# Mutating an antibody against a Stenotrophomonas PC4 domain protein

The target is the transcriptional coactivator p15 (PC4) C-terminal domain-containing protein from Stenotrophomonas.

Target sequence: MFEYQDWTFNANGRTLVARVELDGDGGGTINRYRLTPGPAQSGLCIKVASQEEAAKRLETEVEKLLGPEW

Starting antibody Fv, numbered sequentially along its heavy (H:) and light (L:) chains: VH: EVQLVQSGAEVKKPGASVKVSCKASGYTFTNHDMHWVRQAPGQGLEWIGGILPVTGSAKYRQKFQGRVTMTADTSTSTVYMELSSLRSEDTAVYYCAREFDSDLSEYFHDTLDVWGQGTLVTVSS VL: DVQVTQSPSSLSASVGDRVTITCRSSQSPSTLNGKYSVSWYLHKPGKAPQLLIYEASYRASGVPDRFSGSGSGTDFTLTISSLQPEDFATYYCMQDYNMNGTFGQGTKVEIK

Predicted structure:
């Protein structure tokens, strides 16, 4: 049985929101995220062990999308 | 041009199972979750459950837990809902509906923007 | 579980009338994300439901501006400023929590 949760992170003065399928162990699978307001990046299967790991992974994903000075 | 096309009407006896299909086109299938909603005669809309096509994970309303299974086939862009141990109160029109994410939203929501045409399932002796 | 109640269950109105439908949930907006999603749907027999309002107040694409949504907390409202012949239908609000949608029982708007 899975649970969704939206995790919110503040980075570079902007807000990232991720929808995470929880693993019951503090981590989960990120299925989509957005830099709000803005379009969602969807269809993802990013596994993370914690909210801290999720924040770092999403900053990397945003850098890939928008460049290092987003 | 986003479309959800469902399989045709079904007539079933009590105790049987039904499997309804919902074929998606006009968008990237794994980018949107899919929901199932039904309406029995004279009743309101009732949410049944939803599925994440990207992982195949599904979540169901508690009253349907144990009787419903949702699956997704990404190679055909098709979602299926199977309902077992049918009863007469399961007579309803069954809809699939696509989850929508607005660029204006700060969060993710279960807003259903595109609906299939509906599949009538009749359960009678 | 969240309880979602619409008021009224039915109403009779004439073309040109202002119609107001309310949707109340049993839970506050401070759940998992501190916010609730409210959407409104129009449904006519033999047709699929149609999204009218999302996020409580945003009009879906192609929806006439006579439809508006408002509200906060646990109380939300759909307003039709000047009812048209095509607006006679059943209206549903829906609230969602973590992929667990809940529809109100519906409000049937009938011609008087």
């Amino acid at each position: 049985m899975f649970e969704y949760q939206d995790w919110t992170f503040n980075a570079n003065g902007r807000t990232l929101v991720a929808r995470v399928e929880l693993d019951g162990d503090g981590g989960g699978t990120i299925n989509r995220y957005r830099l709000t307001p803005g379009p969602a990046q969807s269809g993802l299967c990013i596994k993370v062990a914690s909210q801290e790991e999720a924040a770092k992974r999403l900053e990397t994903e945003v850098e890939k999308l928008l460049g290092p000075e987003w | 041009e986003v479309q959800l096309v469902q399989s045709g009407a079904e007539v079933k006896k009590p105790g049987a199972s039904v499997k309804v299909s919902c074929k998606a086109s006009g968008y990237t299938f794994t980018n949107h979750d899919m929901h199932w909603v039904r309406q029995a005669p004279g009743q309101g809309l009732e949410w049944i459950g939803g599925i994440l096509p990207v992982t195949g994970s599904a979540k169901y309303r508690q009253k349907f837990q144990g009787r419903v299974t949702m699956t997704a086939d990404t190679s055909t862009s098709t979602v299926y809902m199977e309902l077992s141990s049918l009863r007469s109160e399961d007579t309803a029109v069954y809809y699939c509906a696509r989850e929508f994410d607005s660029d204006l939203s700060e969060y993710f929501h279960d807003t259903l923007d595109v609906w299939g045409q509906g599949t009538l399932v009749t359960v009678s002796s | 579980d969240v309880q979602v109640t619409q008021s009224p269950s039915s109403l009779s109105a004439s073309v040109g009338d202002r119609v107001t439908i309310t949707c109340r949930s049993s839970q506050s907006p401070s759940t998992l994300n501190g916010k609730y999603s409210v959407s409104w749907y129009l449904h006519k027999p033999g047709k699929a439901p149609q999204l009218l309002i999302y996020e409580a107040s945003y009009r879906a694409s192609g929806v006439p501006d006579r439809f508006s949504g408002s509200g906060s907390g646990t109380d939300f409202t759909l307003t039709i400023s000047s009812l048209q012949p095509e607006d006679f239908a059943t209206y549903y609000c829906m609230q969602d929590y973590n992929m667990n949608g809940t529809f109100g029982q519906g409000t049937k708007v009938e011609i008087k």

Every structure and change in binding described here is predicted, not measured.

## Step 1: S to I at position H:57, F to D at position H:108

H:S57 touches target F2 and hydrogen-bonds to E21, while H:F108 nestles against target V17–R19, R32–R34 and A40. Is predicted binding stronger or weaker after these mutations?

Much weaker, and no reliable pose emerges. Aspartate probably cannot replace the ring's broad packing, although isoleucine also removes a hydroxyl and may share the blame.

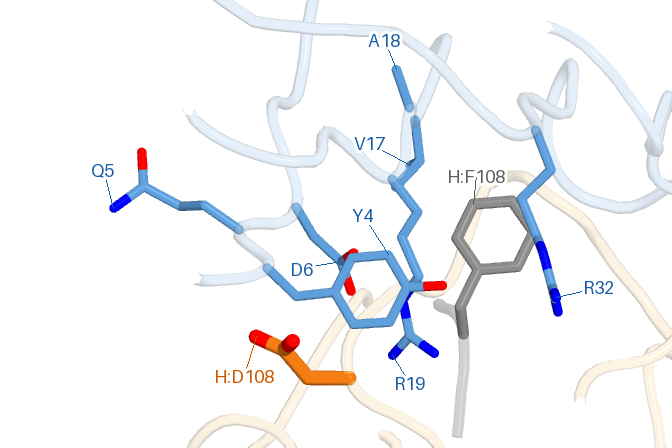
F to D at position H:108, overlaid on the parent pose, with the old side chain gray, the new orange, and target residues including V17, R19 and R32 blue. These views use one predicted model apiece and draw its polar contacts as dashes; the text follows the consensus of the predictions, so the two can differ.

## Step 2: D to Y at position H:33

H:D33 forms a salt bridge with target R32 and a hydrogen bond with Y4. How does tyrosine alter recognition?

Predicted recognition worsens sharply, leaving the binding geometry uncertain. A bulky neutral ring presumably suits the arginine less than a compact acid does.

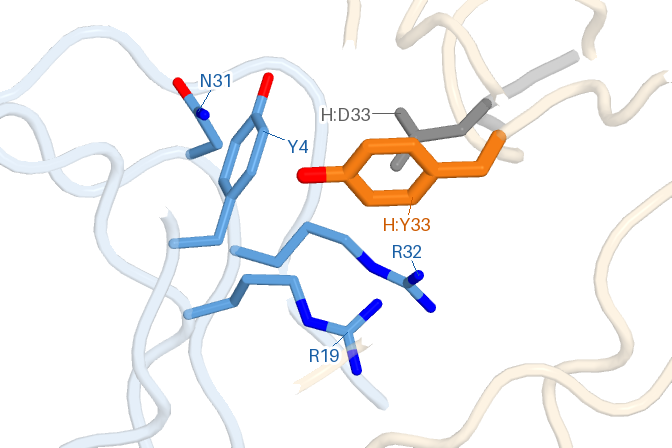
D to Y at position H:33, with target Y4, R19, N31 and R32.

## Step 3: H to Y at position H:109

H:H109 only grazes target R19. What is expected of tyrosine, relative to the parent sequence?

Binding is likely comparable, and the parent stays. Tyrosine also just brushes R19, while contacts elsewhere come and go, suggesting that neither ring contributes much.

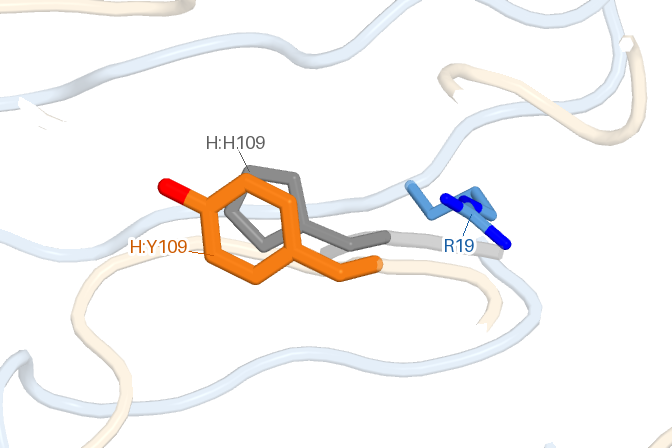
H to Y at position H:109, with target R19.

## Step 4: S to D at position H:102, D to L at position H:103, N to H at position L:33

H:S102 makes a backbone hydrogen bond with target R34. H:D103 pairs backbones with target G38 and rests on P39, and L:N33 has no lasting contact. Do the mutations strengthen or weaken binding?

They are predicted to weaken it. With no dependable pose the cause is unclear, though the CDR-H3 loop may lose the shape its backbone bonds require.

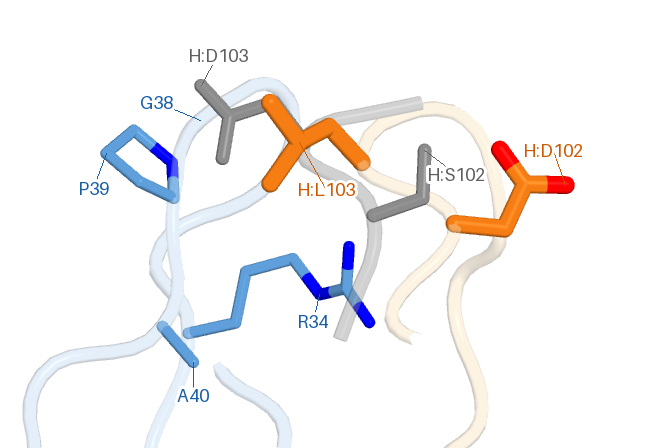
S to D at position H:102 and D to L at position H:103, with target R34 and G38–A40.

## Step 5: E to Q at position H:99, F to Y at position H:108, M to W at position L:99

H:E99 forms salt bridges with target R19 and R32, H:F108 covers the patch around target V17, and L:M99 leans on target Y4. What happens to recognition?

It is predicted to deteriorate greatly, with no convincing pose. The lost charge, added hydroxyl or bulkier tryptophan could each be responsible.

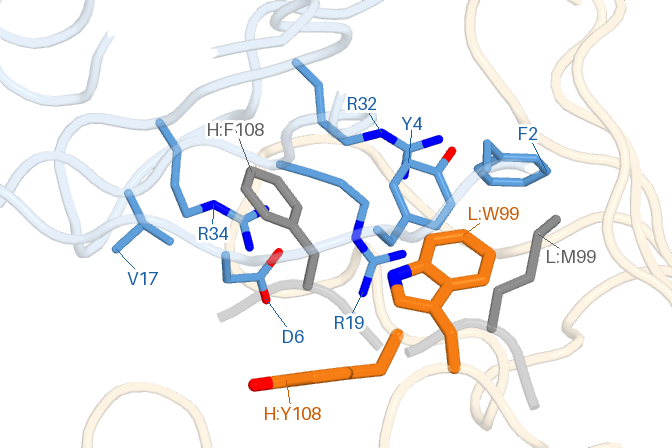
F to Y at position H:108 and M to W at position L:99, overlaid on the parent pose near target Y4, V17 and R19.

## Step 6: A to D at position H:58, D to E at position H:101, Y to L at position H:107

H:A58 skims target F2, H:D101 lightly touches target R32, R34 and A40, and H:Y107 has a backbone hydrogen bond with R34. How should this variant compare with the parent sequence?

Binding is likely much impaired. The complex cannot be modelled reliably, and these modest contacts do not explain so large a loss.

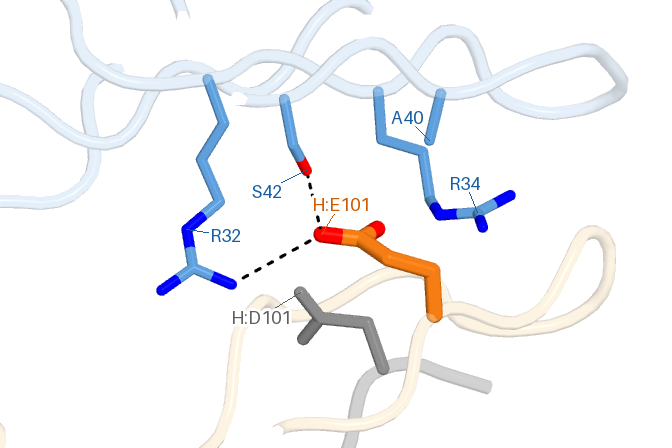
D to E at position H:101, with target R32, R34, A40 and S42.

## Step 7: L to T at position H:52, V to L at position L:38

H:L52, in CDR-H2, lies against target F2 and Y4, while L:V38 makes no consistent contact. Is predicted binding stronger or weaker?

Much stronger, and both mutations enter the parent sequence. H:T52 hydrogen-bonds to target Y4 and touches target N31. Y4 loses its bond to H:D33 but gains a backbone hydrogen bond with H:S57 and packing from H:K59.

The smaller, polar threonine plausibly lets the loop settle around Y4. L:L38 stays off the target, but an indirect contribution cannot be excluded.

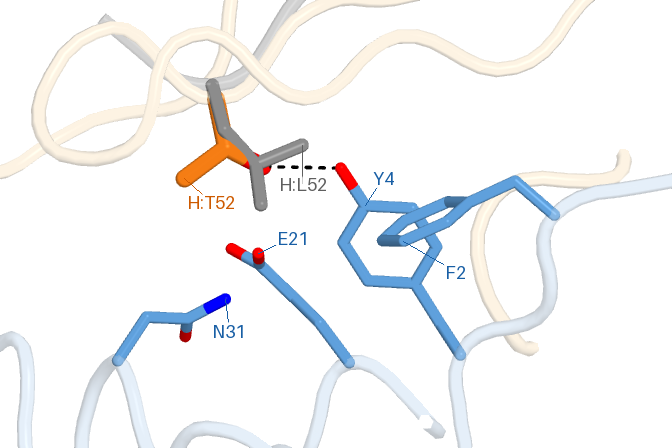
L to T at position H:52, with target F2, Y4, E21 and N31.

## Step 8: L to S at position L:32, N to W at position L:98

L:L32 has no stable contact, and L:N98 sits against target Y4 and Q5. How do these mutations affect recognition?

Predicted recognition becomes far worse. L:S32 grazes target T8 and L:W98 still meets Y4 and Q5, but the backbone hydrogen bonds of H:S57 and H:Y107 disappear. The large indole may nudge the heavy chain out of position.

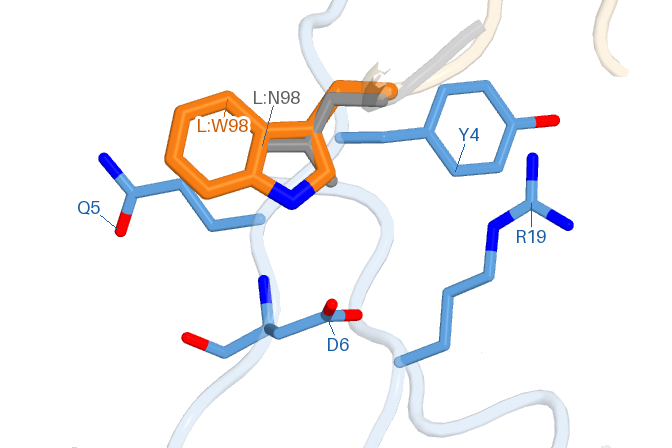
N to W at position L:98, with target Y4, Q5, D6 and R19.

## Step 9: D to E at position H:110, N to W at position L:98

H:D110 forms a salt bridge with target R19, and L:N98 touches target Y4 and Q5. What is the expected outcome against the parent sequence?

Binding is likely severely impaired, and no trustworthy pose results. Glutamate keeps the charge, so suspicion falls on the tryptophan shared with step 8, although neither step isolates it.

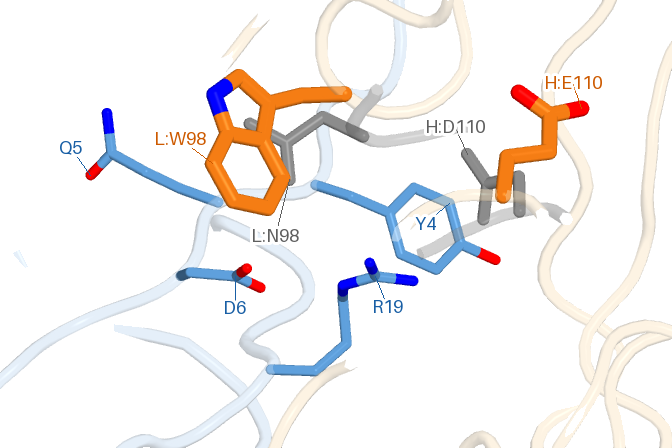
D to E at position H:110 and N to W at position L:98, overlaid on the parent pose near target Y4–D6 and R19.

## Step 10: E to R at position H:99, F to K at position H:108

H:E99 pairs with target R19 and R32, and H:F108 lies across both arginines and their neighbours. Is binding stronger or weaker with these positive side chains?

Weaker, in the prediction. H:R99 sits near the like charge of target R32, H:K108 finds no steady partner, and H:D101, H:S102 and H:D103 lose bonds to target R34 and G38. Repulsion and lost aromatic packing probably loosen the loop from this basic surface.

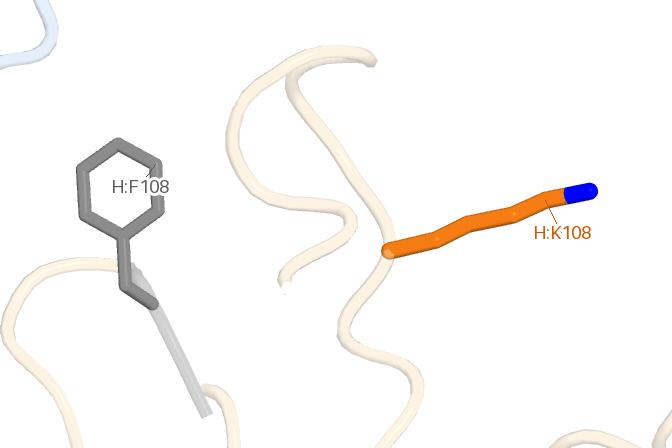
F to K at position H:108, with the parent overlaid on the new pose and no target residue close enough to draw.

## Step 11: D to P at position H:110, K to R at position L:35

H:D110 pairs with target R19, whereas L:K35 has no persistent contact. How does recognition change?

It is predicted to worsen greatly. Neither new residue engages the target, and bonds to target E3, Y4 and G38 vanish elsewhere. Proline removes the charge and restricts the backbone, making it the likelier cause.

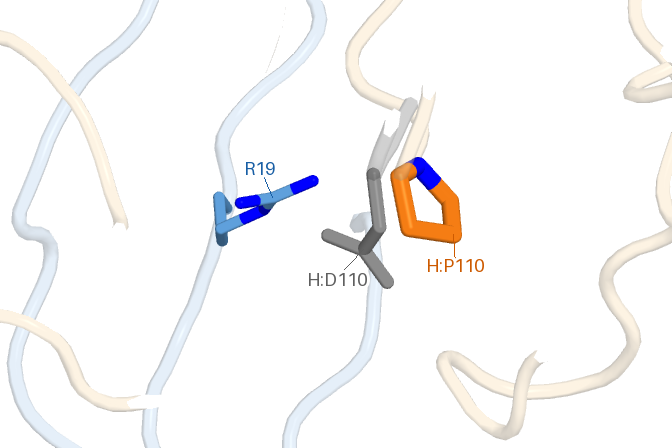
D to P at position H:110, with target R19.

## Step 12: D to E at position H:110, Y to H at position L:97, N to Q at position L:98

H:D110 bridges to target R19, L:Y97 has no regular partner, and L:N98 contacts target Y4 and Q5. How should binding compare with the parent sequence?

It is likely improved, and all three mutations are carried forward. H:E110 keeps the salt bridge, L:H97 stays clear, and L:Q98 lies against target Q5 and D6. Longer side chains with unchanged chemistry may reach their partners more comfortably, but no single mutation can take the credit.

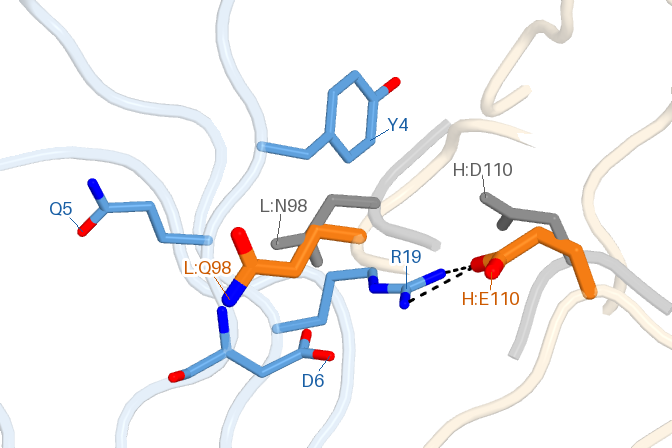
D to E at position H:110 and N to Q at position L:98, with target Y4–D6 and R19.

## Step 13: Q to W at position L:98

L:Q98 rests on target Q5 and D6. Does tryptophan alone make predicted binding stronger or weaker?

Weaker. L:W98 touches target Y4 as well as Q5 and D6, but H:S57 loses its packing against target E21, and H:E99 its salt bridge to R19. As in steps 8 and 9, a bulky ring seems ill suited to this largely polar stretch.

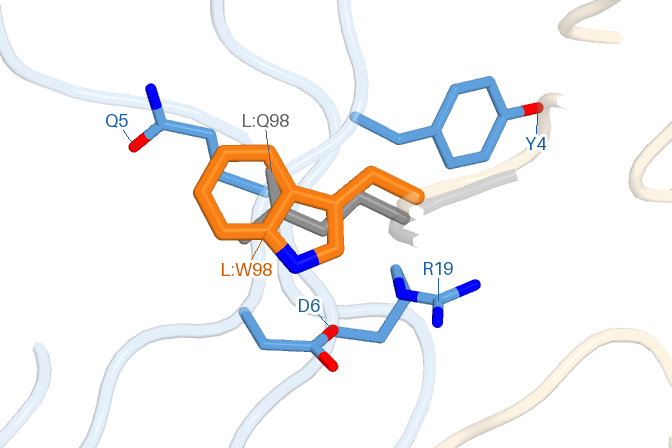
Q to W at position L:98, with target Y4, Q5, D6 and R19.

## Step 14: F to K at position H:108, E to Y at position H:110

H:F108 contacts target D6, V17–R19 and R32–R34, and H:E110 pairs with R19. What do these mutations do to recognition?

Predicted recognition falls steeply, with no credible pose. Removing an acid and swapping a well-packed ring for a positive charge probably both work against this arginine-rich patch.

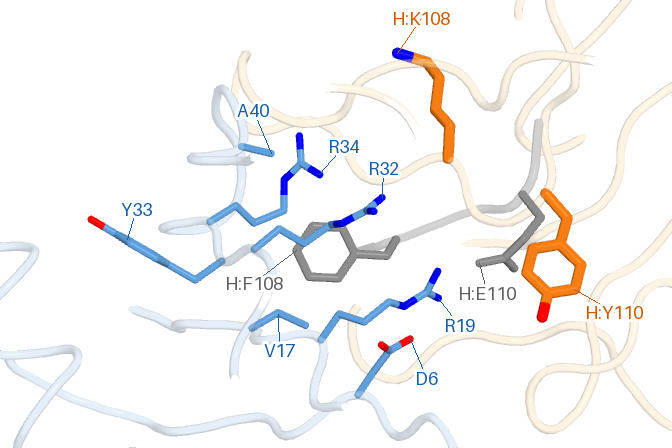
F to K at position H:108 and E to Y at position H:110, overlaid on the parent pose near target V17, R19, R32 and R34.

## Step 15: Y to G at position L:36

L:Y36, in CDR-L1, makes no sustained contact with the target. What is expected of glycine, relative to the parent sequence?

Binding is likely improved, and the mutation is kept. Glycine makes no steady contact either, but H:F108 gains a backbone hydrogen bond with target R19 and packing against A40, and L:Q98 hydrogen-bonds to the backbone of target D6. Removing the ring may give neighbouring loops room to settle. The bridge from H:E99 to R19 is lost here too, so its loss alone is unlikely to explain step 13.

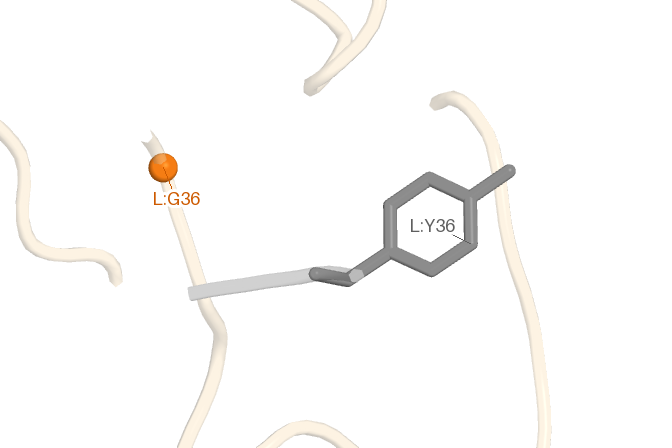
Y to G at position L:36, with the parent overlaid on the new pose and no target residue close enough to draw.

## Which design comes out best?

The step 15 design, predicted to bind far better than the start. It carries H:T52, H:E110, L:G36, L:L38, L:H97 and L:Q98.

Final sequence: VH: EVQLVQSGAEVKKPGASVKVSCKASGYTFTNHDMHWVRQAPGQGLEWIGGITPVTGSAKYRQKFQGRVTMTADTSTSTVYMELSSLRSEDTAVYYCAREFDSDLSEYFHETLDVWGQGTLVTVSS VL: DVQVTQSPSSLSASVGDRVTITCRSSQSPSTLNGKGSLSWYLHKPGKAPQLLIYEASYRASGVPDRFSGSGSGTDFTLTISSLQPEDFATYYCMQDHQMNGTFGQGTKVEIK

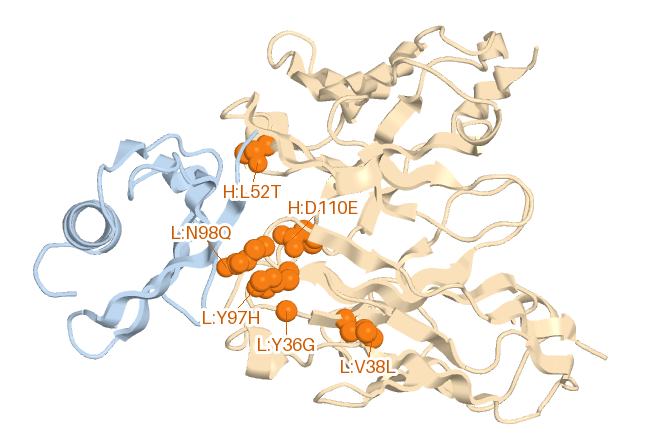
The whole final complex, with the target pale blue, the binder pale orange, and side chains that differ from the start as orange spheres.

## What does this target want from a binder?

The predictions favor acids facing the target's arginines: H:D33 and H:E99 at R32, H:D101 at R34, and H:E110 at R19. They favor keeping phenylalanine at H:108, across target V17–R19 and R32–R34, though its replacements are only tested alongside other mutations. The surrounding CDR-H3 loop supplies backbone hydrogen bonds with target R34, T36 and G38.

Around target Y4 and E21, they favor small hydroxyl-bearing residues at H:52, H:55 and H:57. Beside target Q5 and D6, they favor a slim amide at L:98, and away from direct contact, glycine over tyrosine at L:36.

They argue against tyrosine at H:33 and tryptophan at L:98. On the evidence of combined mutations, they also discourage charged residues at H:108 and removing the acids at H:99 or H:110.